Biochemist: The target is a gp53-like domain-containing protein from Enterobacterales, possibly just one domain of it.

Target sequence: MSFFANAFSGVSGYCKLPNGIIIQCAGVNGIPAGGALEVIYPITFPNMMMFVIAAPAAAANGTTPISIAIDAASVTDAKKSILLRNLSTANNGGTRLYAIGR

The starting antibody Fv: VH: QVQLQQSGAELMKPGASVKISCKATGYTLTDYNMEWVKQRPGHGLEWIGEIYLKHDIIHYNEKFKGKATFTADKSSNTAYMQLSSLTSEDSAVYYCARLDISYYSLIDYWGQGTSVTVSS VL: DIKMTQSPSSMYASLGERVTITCKASQDVFDQVNWFQQKPGKSPKTLIYRADELEDGVPSRFSGSGSGQDYSLTISSLEYEDMGIYYCLQYSPSNSTFGSGTKLEIK

Computed backbone of the complex, before any changes:
């Protein structure tokens, strides 16, 4: 029996730990070369966003390197959302995002 | 109350350009994505691309690069799509639609459509 | 490019019947699927977003389900006003794509 608060819809969701740490995840579709996408977390971190990891899928050609940058400075509130920027020359296949905060 | 009001029908000659407007009321244009969609009889719906003014982001469907150009006028709260080098294949109804990223890509309001007819 | 394979292309159903329309994506689309209804001469109307969320003002007889590559729209008890063409859409900032549509008619 789990006593953790959580909610999931597909690949997006969160889990609250008893100590106040919140782990969130989301999946987003591919971002075009040079493009960007604002991703809103499943819930707003009440105090702070600590870490975000973006795990991009490969380009369709399988060989072009994919680099996704995390931009917290361009959003209004980093507790609510993050901006992902595709700095690559190819579209990526999709991105799984993991955020940790409190 | 949110509304997207598009410009009226256009009858165009091949090779010309047309600019379709989409005036937003009830919200600030920069706060949402604006999607552009093409509908030809018998061909269903086709995504042209999107503009998100908050971050100066424009994404085009590769098929429409060079054909469609998105702009906007923040002071009039109006988005525009220009179609260049018109051919009969460009005869369609064109929609603007608002996308709310807060609901993981919800399209919640559609314009009424703008019919473009390119005469042969 | 992500393909959305929608089926059936058309169907006839009786009032009160349960109707299901499906879309299969060529890859995982992370539940970023919308369903629209379009009546002749009208703009599309959003029914379902994020695969299974009902848009405000849409009758509760409509529901969406699915994950990964497989998505469906269900009308639990068909009403006369439900006639029209239905489309799925996967949202992708690189290339959003619609299904080919399902024309729903009442016999």

Where does it sit?

Structural biologist: Across the target's strands and loops. VH meets Ala36, Glu38, Ile40 and Leu83, while VL covers Ser9 to Val11, Gly27 to Pro32, and Arg96. These structures and outcomes are model predictions, so experiments might show something different. Numbering is sequential along each chain, and residues without a VH or VL label are the target's.

Biochemist: What does VH Y52R + VL P93A do?

Structural biologist: It comes out far behind in the prediction, with no reliable pose. In the parent sequence, VH Tyr52 hydrogen-bonds to Glu38, and VL Pro93 lies against Asn29 through Pro32 and Leu37. Arginine may not reproduce that bond's geometry, while alanine offers less surface and rigidity.

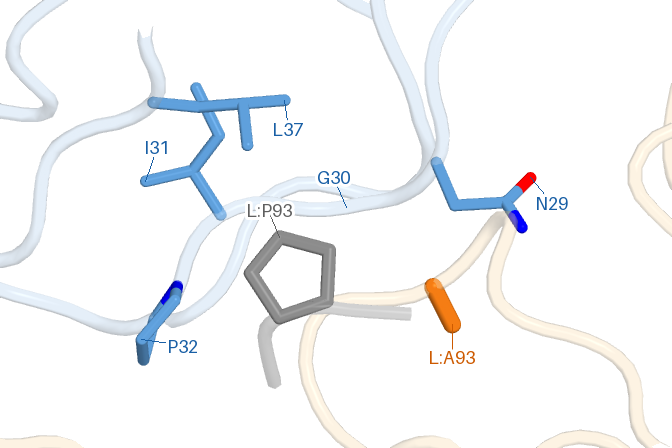
VL P93A overlaid on the parent pose near Asn29 to Pro32 and Leu37, with the old side chain gray, the new orange and target residues blue. In every panel, a dashed line is a polar contact in that particular model; some don't hold up in repeat predictions, and the text doesn't count them.

Biochemist: And VH I57K + VL Q32M?

Structural biologist: This is predicted to be very damaging, and no placement is convincing. Lysine brings charge to where VH Ile57 touches nonpolar Ala36, and methionine gives up the amide through which VL Gln32 bonds to Asn29. Either could be responsible.

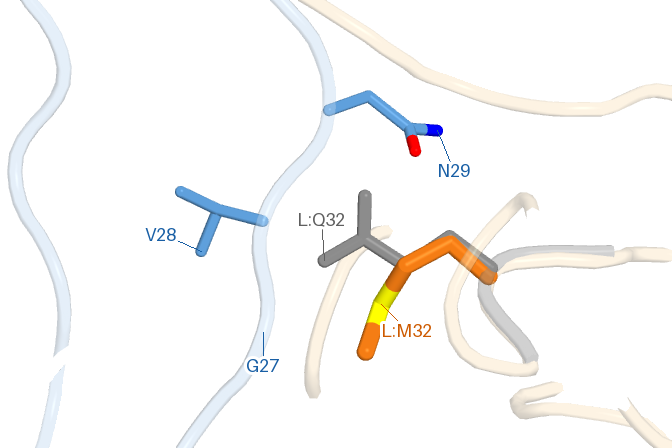
VL Q32M overlaid on the parent pose beside Gly27, Val28 and Asn29.

Biochemist: How about VH S102A + VL F30Y?

Structural biologist: The mutant falls far behind in the prediction and lacks a dependable pose. VH Ser102 only grazes Ile40, whereas VL Phe30, in CDR-L1, rests against Val11, Gly27 to Asn29, and Arg96. An added hydroxyl might crowd that patch.

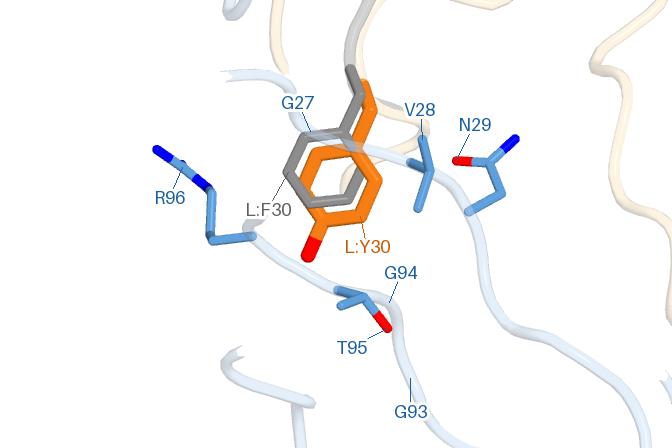
VL F30Y near Gly27 to Asn29 and Gly93 to Arg96.

Biochemist: What happens with VH I101F + VL S94L?

Structural biologist: Heavy damage is predicted, leaving the pose uncertain. VH Ile101 contacts Glu38 and Ile40, where a ring may fit poorly. VL Ser94 bonds to the Gly30 backbone through both its backbone and its hydroxyl, and leucine has no hydroxyl to offer.

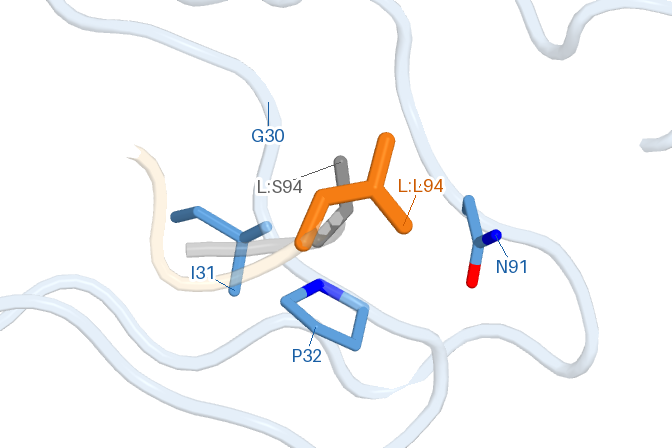
VL S94L beside Gly30, Ile31, Pro32 and Asn91.

Biochemist: What about VH H55L+I101K with VL F30L?

Structural biologist: It comes out ahead in the prediction and becomes the parent sequence. VH Leu55 gives up histidine's bond to Glu38 and contact with Ser74, but keeps Leu83, a natural hydrophobic partner. VH Lys101 still lies against Glu38 and Ile40; its charge may suit the glutamate, though no salt bridge appears.

VL Leu30 has a smaller footprint, on Gly27 and Val28, while VL Asp31 and VL Gln32 gain bonds to the backbones of Val11 and Gly27, respectively. Perhaps removing the ring lets the loop settle, but no single replacement can take the credit.

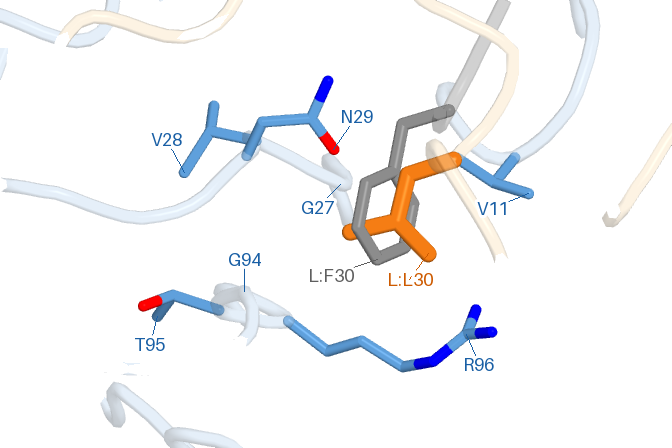
VL F30L among Val11, Gly27 to Asn29, and Arg96.

Biochemist: How does VH Y104R + VL S94N fare?

Structural biologist: It comes out behind in the prediction. VH Arg104 loses tyrosine's contacts with Ser12, Ala26 and Val28. VL Asn94 keeps the backbone-to-backbone bond with Gly30 but loses the side-chain one, perhaps because its amide reaches differently. New contacts, from VH Lys54 to Thr76 and VH Tyr103 to Ser12 and Pro42, apparently don't compensate.

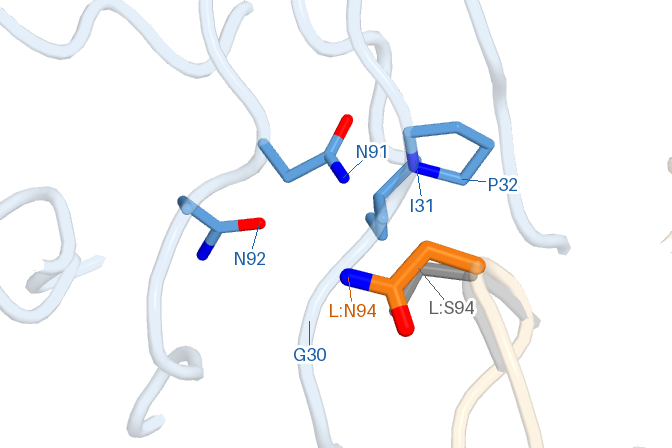
VL S94N near Gly30 to Pro32 and Asn91.

Biochemist: And VH Y52F+K54S with VL Y91R?

Structural biologist: That is predicted to be severely damaging, with no trustworthy pose. The VH replacements remove both the hydroxyl and the positive charge that these CDR-H2 positions offer Glu38. VL Tyr91 bonds to Asn29 through its backbone, which arginine could disturb indirectly.

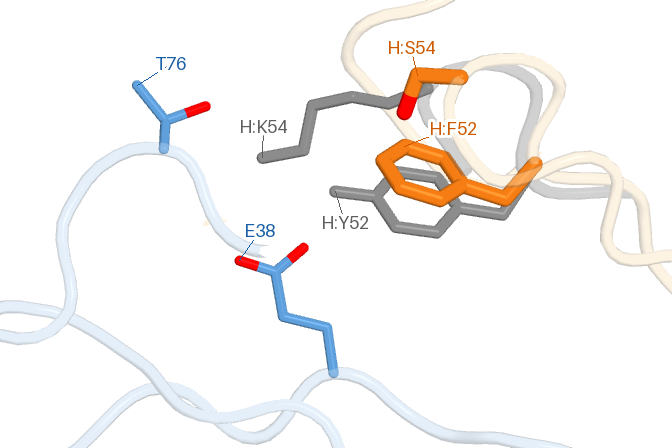
VH Y52F+K54S overlaid on the parent pose near Glu38 and Thr76.

Biochemist: What of VH K54R + VL D52E?

Structural biologist: The pair is predicted to be tolerated, without a gain, so the parent sequence stays. VH Arg54 preserves the salt bridge to Glu38. The longer VL Glu52 turns a glancing contact with Ser9 into a hydrogen bond, to no evident benefit.

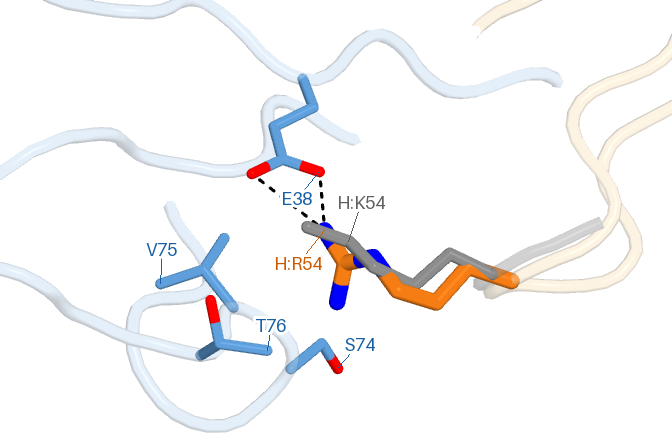
VH K54R beside Glu38 and Ser74 to Thr76.

Biochemist: Does VL V29Q+D31N change anything?

Structural biologist: It comes out about level in the prediction and isn't kept. VL Gln29 retains the bond to Asn29, which uses the antibody's backbone. VL Asn31 loses the Val11 bond and merely brushes Gly10. VL Leu30 picks up Val11, while VL Gln90 lets go of Asn29.

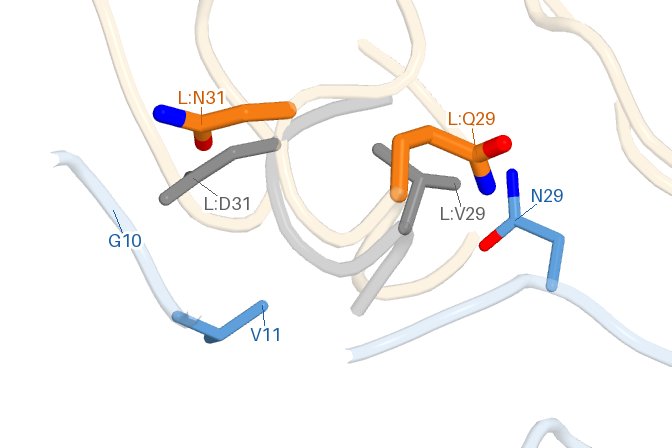
VL V29Q+D31N near Gly10, Val11 and Asn29.

Biochemist: What does VH I57Y + VL S94I give?

Structural biologist: A mutant far behind in the prediction, with no credible placement. Tyrosine may be too bulky against Ala36. At VL 94, branched isoleucine cannot supply serine's side-chain bond to Gly30 and may crowd that loop.

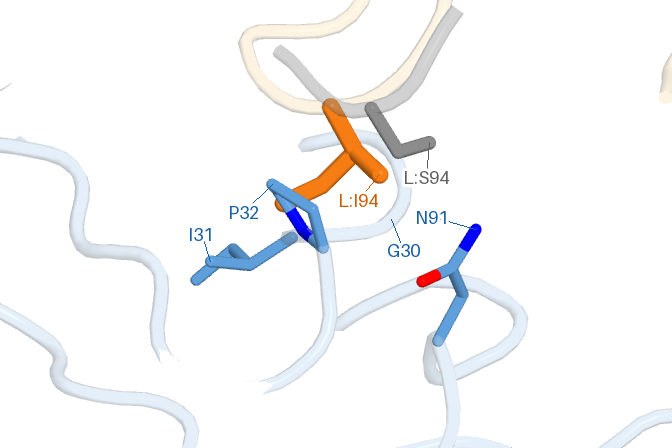
VL S94I overlaid on the parent pose beside Gly30 to Pro32 and Asn91.

Biochemist: And VH Y52R + VL D31I?

Structural biologist: It is predicted to be highly damaging, and the pose is unresolved. VH Tyr52's bond and packing with Glu38 are again at stake. VL Asp31's bond to Val11 seemed dispensable with asparagine, but a hydrophobic group facing polar backbone may be harder to accommodate.

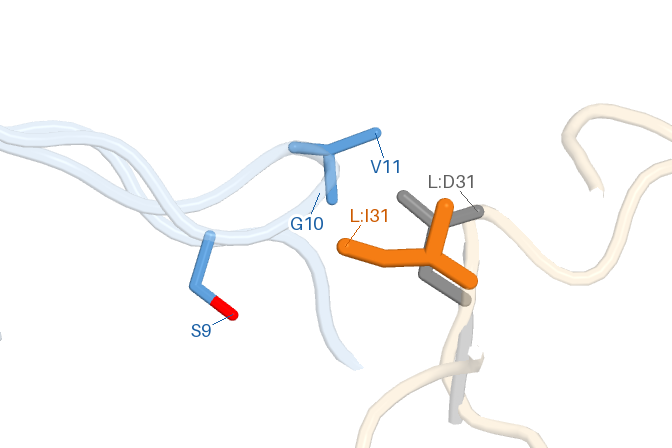
VL D31I overlaid on the parent pose near Ser9, Gly10 and Val11.

Biochemist: How about VH Y103K+Y104H, in CDR-H3?

Structural biologist: This is predicted to be advantageous, and it becomes the parent sequence. Neither side chain at VH 103 holds a steady contact, and VH His104 only skims Ser12, where tyrosine also covered Ala26 and Val28. VH Ser102 gains contact with Ile40, while VH Lys54 loses its salt bridge to Glu38. These contacts don't explain the improvement.

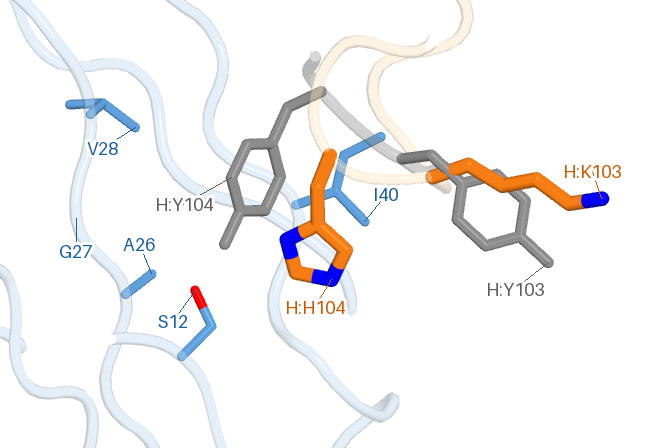
VH Y103K+Y104H with Ser12, Ala26 to Val28, and Ile40.

Biochemist: What about VH L99S with VL L30F+S94I?

Structural biologist: The prediction puts it far behind, without a reliable pose. VH Leu99 has no lasting target contact, though it could support its loop. The VL replacements restore the ring beside Gly27 and Val28 and remove the hydroxyl bonded to Gly30, so several causes are plausible.

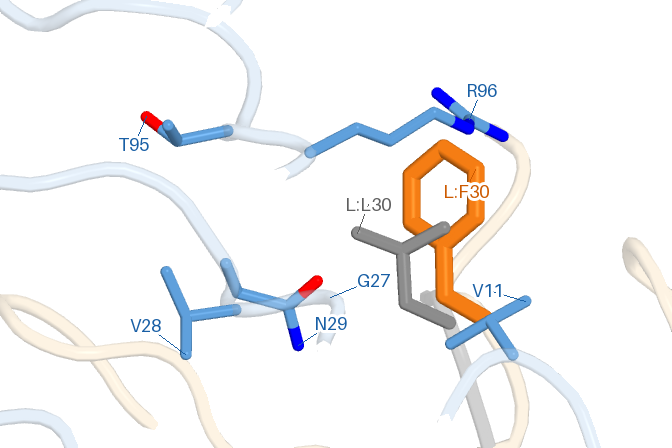
VL L30F overlaid on the parent pose near Val11, Gly27 to Asn29, and Arg96.

Biochemist: And VH H104S + VL L30N?

Structural biologist: It comes out ahead in the prediction, giving a new parent sequence. VH Ser104 gives up histidine's faint touch on Ser12. VL Asn30 still meets Gly27 and adds hydrogen bonds to the Val28 backbone, Asn29 and Arg96. An amide can donate and accept bonds, so it plausibly suits this polar patch better than leucine, though its effect isn't isolated. VL Ser94 also gains Ile31, while the contacts of VH Ser102 with Ile40 and VL Gln90 with Asn29 disappear.

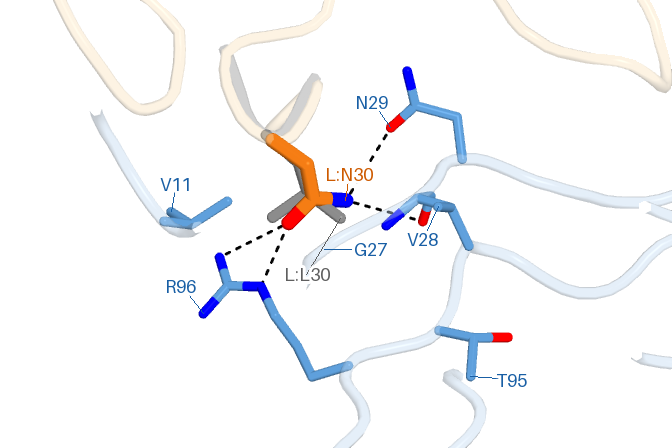
VL L30N among Val11, Gly27 to Asn29, and Arg96.

Biochemist: How does VH I57V+K101R with VL N30Y do?

Structural biologist: It is predicted to be strongly damaging. VH Val57 keeps Ala36, and VH Arg101 trades packing on Glu38 for a bond to its backbone and contact with Leu37 and Ile40. VL Tyr30 spreads over Gly27 to Asn29, Gly94 and Arg96, but loses asparagine's hydrogen bonds. Broader contact, here and at neighboring positions, may be a poor substitute for them.

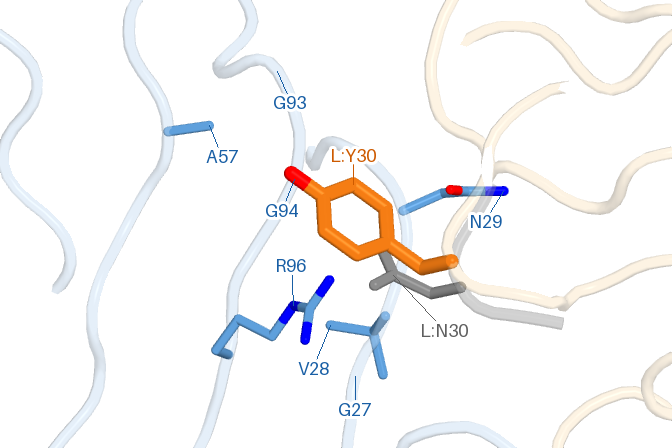
VL N30Y near Gly27 to Asn29, Gly94 and Arg96.

Biochemist: What happens with VH K101E+I107F and VL N30F?

Structural biologist: That mutant lands far behind in the prediction, with no convincing pose. VH Glu101 would put negative charge beside Glu38, and VL Phe30 cannot make the amide's bonds. VH Ile107 has no steady target contact, so any effect there may be indirect.

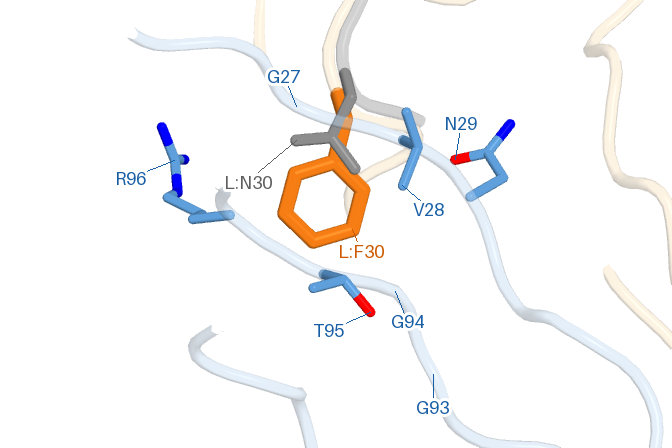
VL N30F beside Gly27 to Asn29 and Gly93 to Arg96.

Biochemist: And VH Y52V+L55A+K101E?

Structural biologist: Severe damage is predicted, and the placement is uncertain. All these positions touch Glu38 in the parent sequence. Valine removes a hydrogen bond, alanine shortens the side chain reaching Leu83, and glutamate probably repels Glu38.

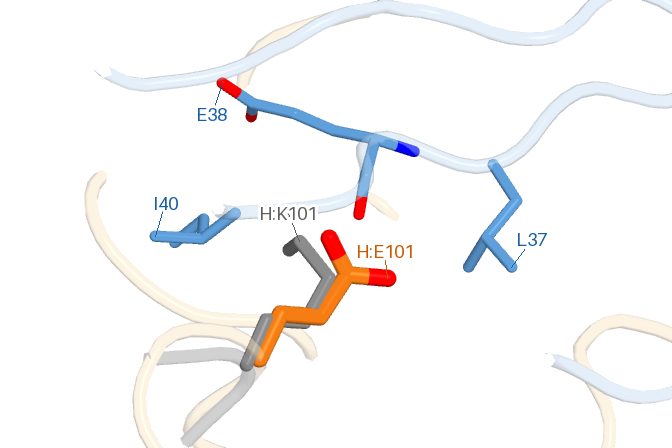
VH K101E overlaid on the parent pose near Leu37, Glu38 and Ile40.

Biochemist: Which design is best overall?

Structural biologist: The one carrying VH H55L+I101K+Y103K+Y104S and VL F30N. It comes out far ahead of the start in the prediction, with moderate confidence in its interface.

Its sequence is: VH: QVQLQQSGAELMKPGASVKISCKATGYTLTDYNMEWVKQRPGHGLEWIGEIYLKLDIIHYNEKFKGKATFTADKSSNTAYMQLSSLTSEDSAVYYCARLDKSKSSLIDYWGQGTSVTVSS VL: DIKMTQSPSSMYASLGERVTITCKASQDVNDQVNWFQQKPGKSPKTLIYRADELEDGVPSRFSGSGSGQDYSLTISSLEYEDMGIYYCLQYSPSNSTFGSGTKLEIK

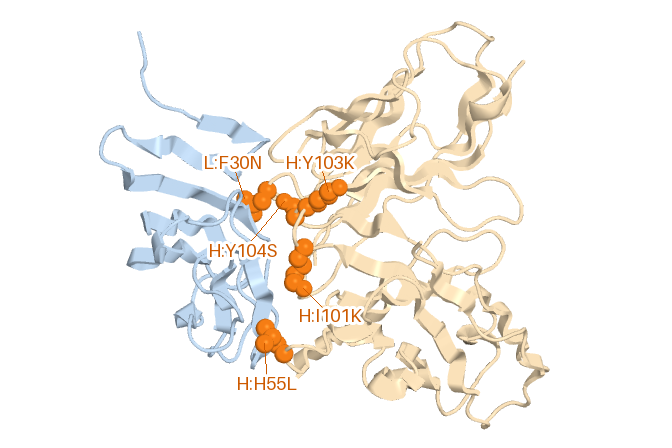
The final complex, with the target pale blue, the binder pale orange and side chains that differ from the start as orange spheres.

Biochemist: So what does this target want from a binder?

Structural biologist: The predictions favor polar partners around Gly27 to Gly30 and Arg96: an amide at VL 30, supported by VL Gln32, VL Asp28's salt bridge to Arg96, and small VL Ser94 bonded to Gly30, with VL Pro93 packing alongside. Around Glu38, they favor VH Tyr52's hydrogen bond and lysine at VH 101, flanked by aliphatic VH Leu55 on Leu83 and VH Ile57 on Ala36. VH 104 needs no large ring.

They argue against reintroducing aromatics at VL 30, enlarging VL Ser94, replacing VH Tyr52, or putting an acid at VH 101. Since every mutant combines replacements, these preferences remain inferences.